# Shaping a nanobody against a Y3-like protein

A single aspartate, set in a loop of the target, draws hydrogen bonds from three consecutive residues of the starting nanobody. Beside it lie strands bearing tryptophan, phenylalanine and leucine. The target is the glycan binding protein Y3-like domain-containing protein of Coprinopsis marcescibilis.

Target sequence: MFKGTLTAVLTIAVLVANVSAQDWDVGCIDTGVSANCFDFIDSFCGSIGGITVRPLDNVARCFNLDSKVKCDFTAWFDTPGNSTKSAEPSVESCKQLLGIASKLCPMGGFGHITGERGFQYLVDPNLGSCGSDEANGNPS

Starting nanobody: QVQLVETGGGLVQPGGSLRLSCTASGFSLSIIPVTWYRQAPGKQRELVAVISGSDGETNYTDSVRGRFTISRDNTKNMVYLQMNSLKPEDTAVYYCNVLPLRSWGQGTQVTVSS

Backbone model:
Amino acid sequence: MFKGTLTAVLTIAVLVANVSAQDWDVGCIDTGVSANCFDFIDSFCGSIGGITVRPLDNVARCFNLDSKVKCDFTAWFDTPGNSTKSAEPSVESCKQLLGIASKLCPMGGFGHITGERGFQYLVDPNLGSCGSDEANGNPS
Amino acid sequence: QVQLVETGGGLVQPGGSLRLSCTASGFSLSIIPVTWYRQAPGKQRELVAVISGSDGETNYTDSVRGRFTISRDNTKNMVYLQMNSLKPEDTAVYYCNVLPLRSWGQGTQVTVSS
Repeated sequence: MFKGTLTAVLTIAVLVANVSAQDWDVGCIDTGVSANCFDFIDSFCGSIGGITVRPLDNVARCFNLDSKVKCDFTAWFDTPGNSTKSAEPSVESCKQLLGIASKLCPMGGFGHITGERGFQYLVDPNLGSCGSDEANGNPS
Repeated sequence: QVQLVETGGGLVQPGGSLRLSCTASGFSLSIIPVTWYRQAPGKQRELVAVISGSDGETNYTDSVRGRFTISRDNTKNMVYLQMNSLKPEDTAVYYCNVLPLRSWGQGTQVTVSS
């Protein structure tokens, strides 16, 4: 498990110094297929922008890396409170967290930006193809 | 292999207590949301308790609130469900789950019977 701090980077260096730091937590999957799913992060995070997710629910996508390996991505709304309010994941937090997880965790990783609205993100390379016996984004 | 394993079930009398354990291999439970579900014979699987990965907040289905407590021990990579004041209607197979893993273990049987 890895922890760290993100500082928002603006186009002006002075503004970077004035932006609040955000902590992140990443855990790695320590078994299974090792593959680089980094190039799909923008597509995944963009595809979930504007989607409203119910409490304790998720949205998932699958991308074929090659003929043997697929990349599974998931965003969960990790809110156990009594609220019934749905939320939209932050596209920017999705990209930042999955970028870190992809670099630190060659067999897949998950985590969150602390202080966010409870979204968790996962990238997981797996054997197989999208749409085979494992349906895209569906729990087994 | 990524696996979740539930232990701690058994036969108890009404009013008794049990502590269920959820252990994981192949990843850390410390920052990921963990949910306990249960399934009684002939019924749909229902949510029992959840602990958030981001802030450790918890929630419970109404029928167990005040009797069950979910907790996490990061040093042991374990999540627990402490079940007190057990009732016959708590009889079920109990499962811990982390939604993206798509794996369900065998669960652990809890039977509350006089």

All structures and binding outcomes here are computed predictions, and none has been measured. Numbering is sequential along each chain, with no antibody scheme.

The binder's Ser52, Gly53 and Ser54, in CDR2, surround that aspartate, Asp78. In CDR1, Phe27, Ile31 and Ile32 cover target Phe110, while Pro100 in CDR3 rests on target Trp76 and Leu122. Each candidate is made from, and compared with, the best design so far, called the parent sequence. All changes are on the binder.

## Pro100Phe

Pro100Phe leaves predicted binding about level with the parent sequence. The new ring keeps target Leu122 but exchanges Trp76 for Phe110, apparently an even trade of hydrophobic contacts. Proline stays.

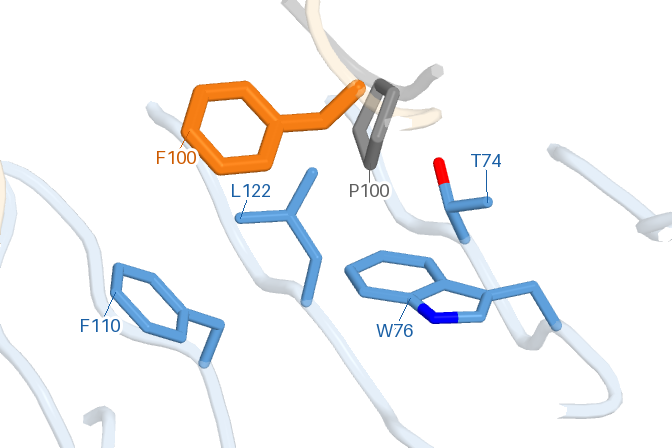
Pro100Phe, with the old side chain gray, the new one orange, and target Trp76, Phe110 and Leu122 blue. These views use one predicted model apiece and draw its polar contacts as dashes; the description keeps to bonds found in a majority of the models.

## Val50Phe, Pro100Lys and Ser103Tyr

Together, these changes weaken predicted binding. In CDR2, Phe50 adds target Thr79 to valine's partners, Leu56 and Pro80. In CDR3, Lys100 trades target Leu122 for a salt bridge with Asp57, and Tyr103 hydrogen-bonds to target Asp124. However, binder Ser52 and Asn59 each lose an interaction with target Pro80, so disturbance of CDR2 may outweigh the gains. None is kept.

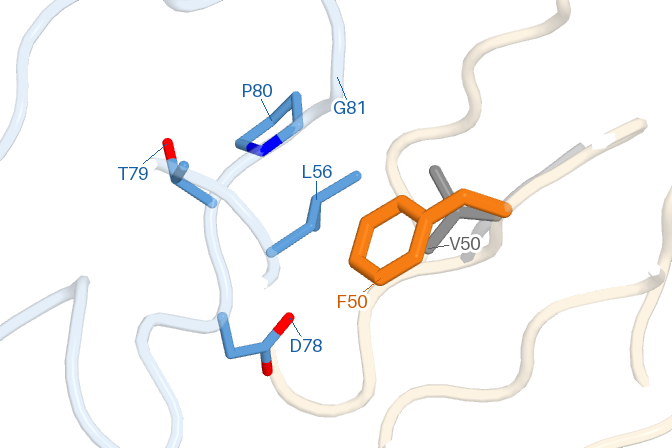
Val50Phe beside target Leu56, Thr79 and Pro80.

## Gly53Ser

Gly53Ser is predicted to disfavor complex formation. Serine retains the backbone hydrogen bond to target Asp78 and adds bonds to Asp78 and Gln120. Yet binder Ile31 and Pro33 lose their hold on target Gln120, and binder Asn59 loses its bond to target Pro80. The new side chain seems to displace better interactions than it makes, and glycine remains.

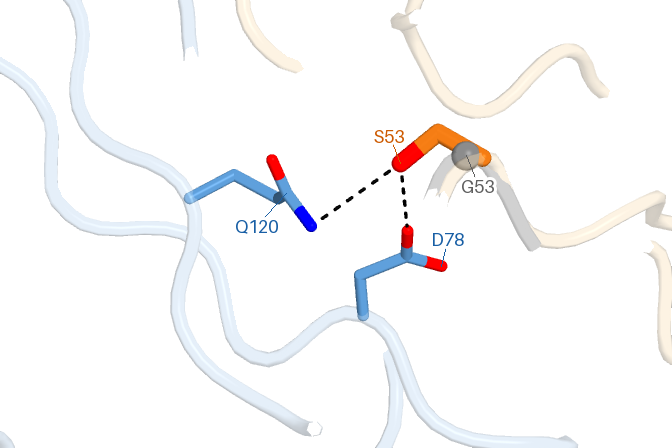
Gly53Ser with target Asp78 and Gln120.

## Gly26Glu, Thr58His and Arg102Glu

This candidate is expected to bind far less avidly than the parent sequence. Originally, Gly26 in CDR1 shares a backbone hydrogen bond with target Asp30, Thr58 in CDR2 grazes target Pro80, and Arg102 in CDR3 lies against target Asn138. The candidate cannot be placed reliably, so contacts do not reveal the cause. It is set aside.

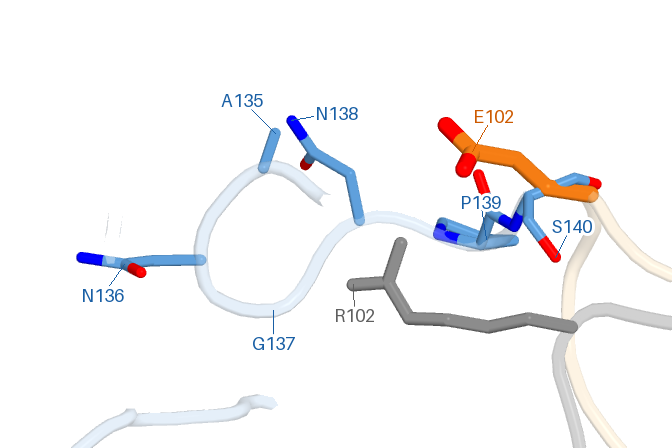
Arg102Glu, laid onto the parent's pose, near target Gly137, Asn138 and Pro139.

## Gly26Leu, Ile32Val and Leu101Ile

Predicted binding after these changes is tentatively reduced. Valine shortens a side chain that covers target Phe110, leucine adds bulk beside target Asp30, and binder Leu101 has no steady contact to lose. With no dependable model of the complex, the effects cannot be separated. The parent sequence stands.

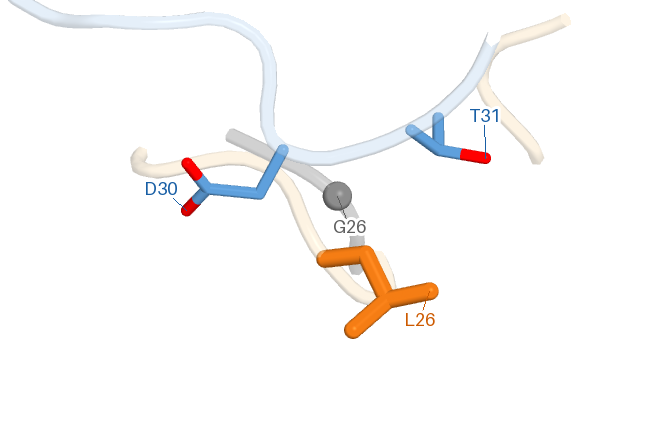
Gly26Leu beside target Asp30 and Thr31.

## Ile31Thr and Ser54Pro

This pair sends predicted binding sharply down. Binder Ile31 normally nestles among target Met1, Asp25, Val26 and Phe110, a largely nonpolar patch that threonine probably suits less well. Proline lacks an amide hydrogen and could break the backbone bond from position 54 to target Asp78. Both explanations are inferences, since the candidate's placement is uncertain. Neither change is kept.

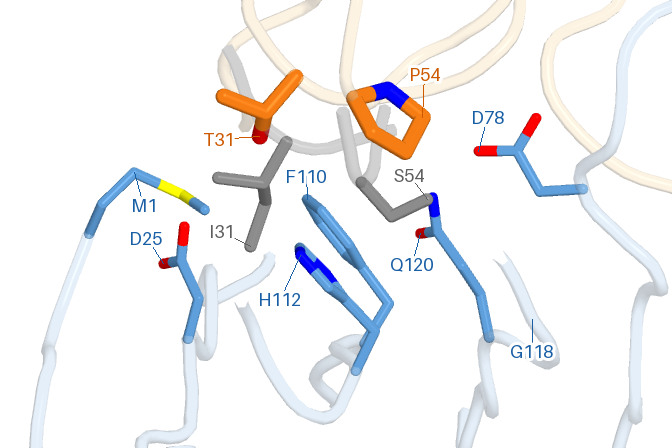
Ile31Thr and Ser54Pro with target Met1, Asp25, Asp78 and Phe110.

## Leu99Pro

Leu99Pro improves predicted binding. This CDR3 leucine only brushes target Leu56, Asn58 and Trp76, whereas proline settles against Trp76. Binder Ser54 also gains hydrogen bonds to target Asp78 and Gln120. Proline's compact ring suits an aromatic face, and its restricted backbone may steady the loop. This candidate becomes the parent sequence.

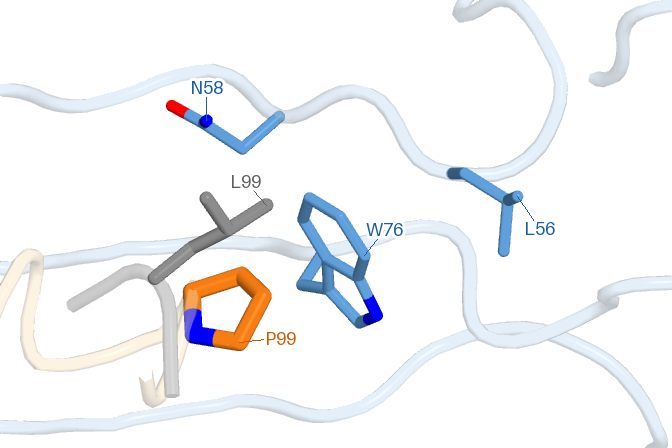
Leu99Pro with target Leu56, Asn58 and Trp76.

## Phe27Tyr, Ser52Arg and Thr58His

These changes are predicted to disfavor complex formation strongly. Tyrosine adds a hydroxyl to the ring that meets target Phe110, while arginine replaces a small serine bonded to target Asp78 and lying against Pro80. Crowding there is plausible, perhaps compounded by binder His58, but no trustworthy arrangement emerges to confirm it. All are discarded.

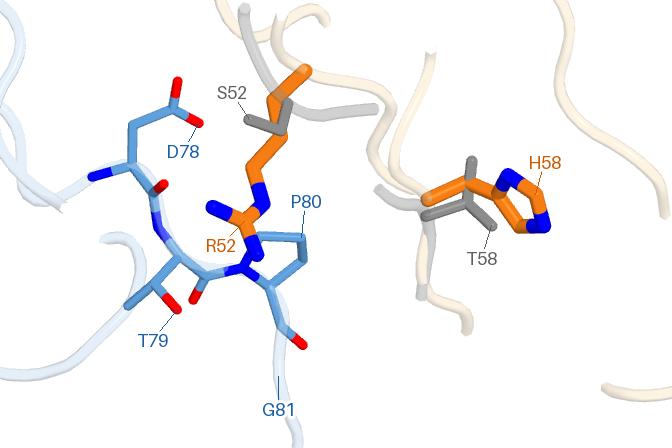
Ser52Arg and Thr58His, laid onto the parent's pose, beside target Asp78, Thr79 and Pro80.

## Pro33Tyr, Ser52Phe and Arg102Lys

This candidate is expected to bind far less avidly than the parent sequence. In CDR1, Tyr33 keeps target Asp78 and Gln120 but loses Trp76. Binder Phe52 makes no steady contact, and Lys102, like the arginine before it, only skims the target. The nanobody shifts, and its Ser54 loses a bond to target Asp78 and contact with His112. Two large rings may be too much around the aspartate. The parent sequence is retained.

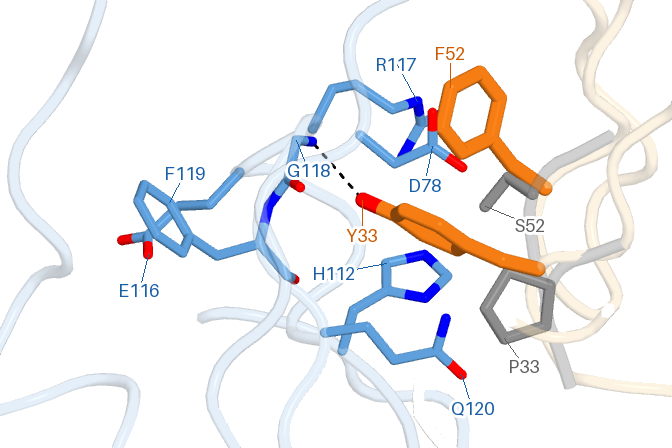
Pro33Tyr and Ser52Phe, with the old binder laid onto the new pose, near target Asp78, His112 and Gln120.

## Pro33Leu and Arg102Lys

Predicted binding after this pair is tentatively improved. Leu33 keeps target Trp76 and Asp78 and reaches Leu56 in place of Gln120. Binder Ser52 gains a bond to the backbone of target Asp78, although the contacts of binder Ser54 with target Gln120 and binder Pro100 with target Leu122 lapse. Lys102 has no steady partner, so leucine's hydrophobic reach is the likelier explanation, though it is not tested alone. Both changes go forward.

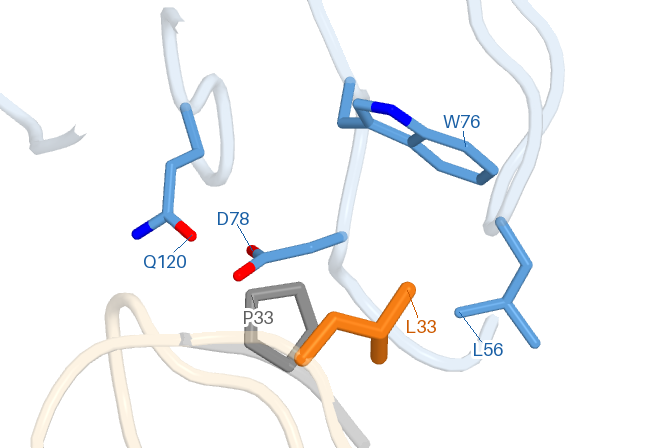
Pro33Leu among target Leu56, Trp76, Asp78 and Gln120.

## Gly26His and Ser52Phe

With these changes, predicted binding is down against the parent sequence. His26 preserves the backbone bond to target Asp30 and adds a side-chain bond. Phe52 spreads over target Leu56 and Asp78 through Pro80, but gives up both of serine's bonds to Asp78, while binder Val50 loses target Leu56 and Pro80. The ring appears to take over a neighbor's surface at the cost of hydrogen bonds. Neither change stays.

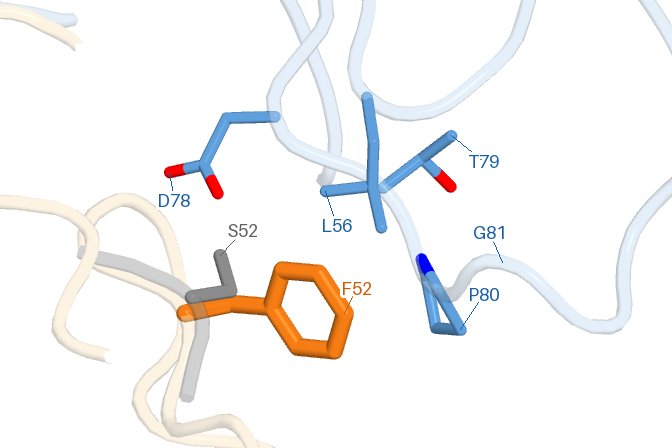
Ser52Phe against target Leu56, Asp78, Thr79 and Pro80.

## Ser30Phe, Val50Ile and Pro99Trp

This combination greatly weakens predicted binding. All three side chains grow: at position 30 in CDR1 beside target Met1, at 50 against target Leu56 and Pro80, and at 99 on target Trp76. Losing the favorable proline may contribute, but the complex is too uncertain to tell. The candidate is dropped.

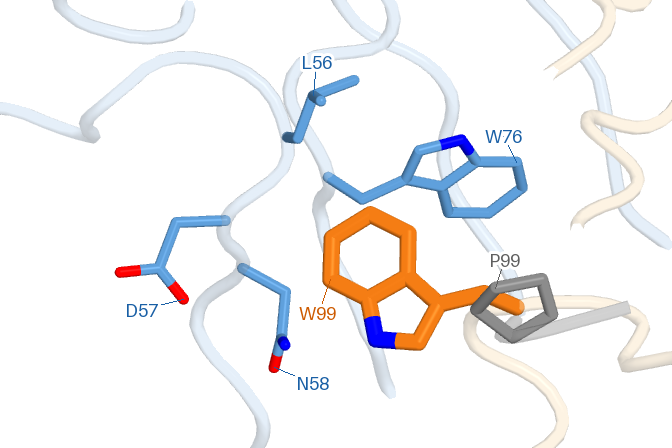
Pro99Trp near target Leu56, Asn58 and Trp76.

## Ile32Thr, Gly53Tyr and Pro100Met

These changes are expected to disfavor complex formation. Thr32 still meets target Phe110, Tyr53 reaches target His112, Gly118 and Gln120, and Met100 extends from target Trp76 to Phe110, Gln120 and Leu122. However, binder positions 52 and 53 each lose a bond to target Asp78, and binder Leu33 leaves target Trp76. As with serine, a side chain at 53 may unsettle its neighbors. None is adopted.

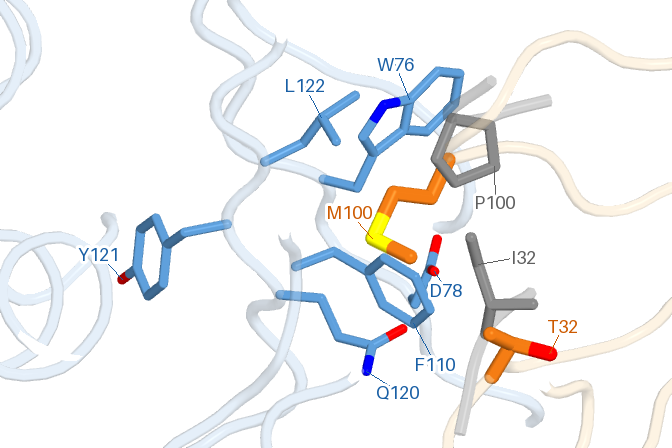
Pro100Met and Ile32Thr with target Trp76, Phe110, Gln120 and Leu122.

## Ser54Gly and Pro99Leu

This candidate is predicted to bind less avidly than the parent sequence. Gly54 keeps the backbone bond to target Asp78 but loses serine's side-chain bond and its contacts with target His112 and Gly118. Leu99 touches target Leu56 and Trp76, yet reverses a change that helped on its own. Either could contribute, and both are rejected.

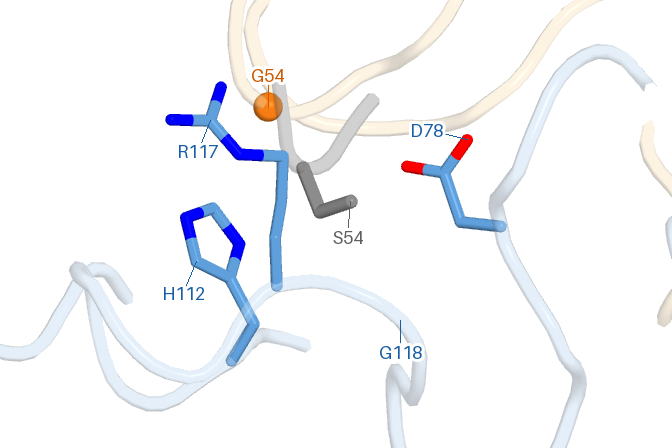
Ser54Gly beside target Asp78, His112 and Gly118.

## Leu33Glu, Ser54Tyr and Pro100Phe

Predicted binding after these changes is tentatively improved. Tyr54 gives up serine's bonds to target Asp78 but lies along Asp78, His112, Arg117, Gly118 and Gln120, hydrogen-bonding to the target backbone at Glu116, Gly118 and Phe119. A ring tipped with a hydroxyl seems well suited to this surface. Binder Asp55 gains a salt bridge with target Arg117, and Phe100 adds target Thr74 and Leu122 to Trp76.

Glu33 loses target Leu56 and Trp76 and brings a like charge close to Asp78, so it may be a cost that the others cover. No candidate isolates its effect. All three are kept.

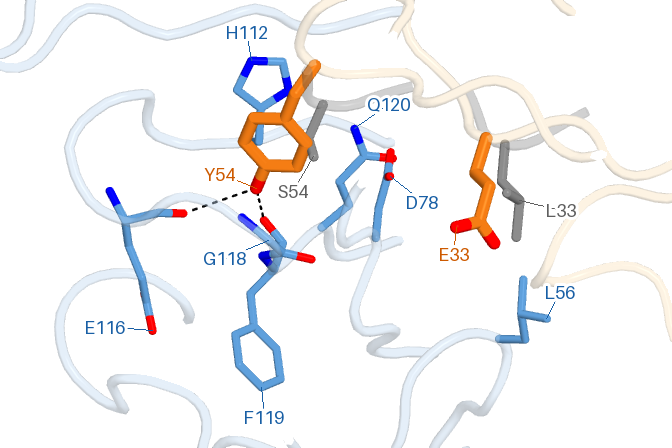
Ser54Tyr and Leu33Glu with target Leu56, Asp78, His112, Glu116, Gly118 and Phe119.

## The resulting design

The last candidate is the best overall, with predicted binding far better than at the start. It carries Pro33Glu, Ser54Tyr, Leu99Pro, Pro100Phe and Arg102Lys, and its interface is modelled with confidence.

Final sequence: QVQLVETGGGLVQPGGSLRLSCTASGFSLSIIEVTWYRQAPGKQRELVAVISGYDGETNYTDSVRGRFTISRDNTKNMVYLQMNSLKPEDTAVYYCNVPFLKSWGQGTQVTVSS

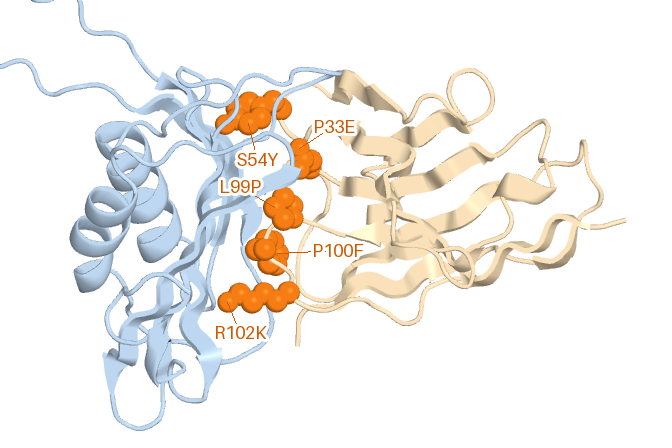
The final complex, with the target pale blue, the binder pale orange and the changed side chains as orange spheres.

## What this target wants

The predictions favor hydrophobic cover for target Trp76, Phe110 and Leu122, supplied by binder Phe27, Ile31, Ile32, Pro99 and Phe100. Proline at 99 is the only gain shown in isolation, while phenylalanine at 100 is about neutral alone.

Around target Asp78, they favor small hydrogen-bonding residues, binder Ser52 and Gly53. Next to these, the best design uses Tyr54 to reach the target backbone, and acidic Asp55 and Glu57 to pair with target Arg117.

The predictions argue against a side chain at binder position 53. On the weaker evidence of combined changes, they also discourage bulk at 52, enlarging Val50, and replacing Gly26 or Ile31. Above all, they disfavor new contacts that disturb the fit of CDR2 around target Asp78 and Pro80 without enough in return.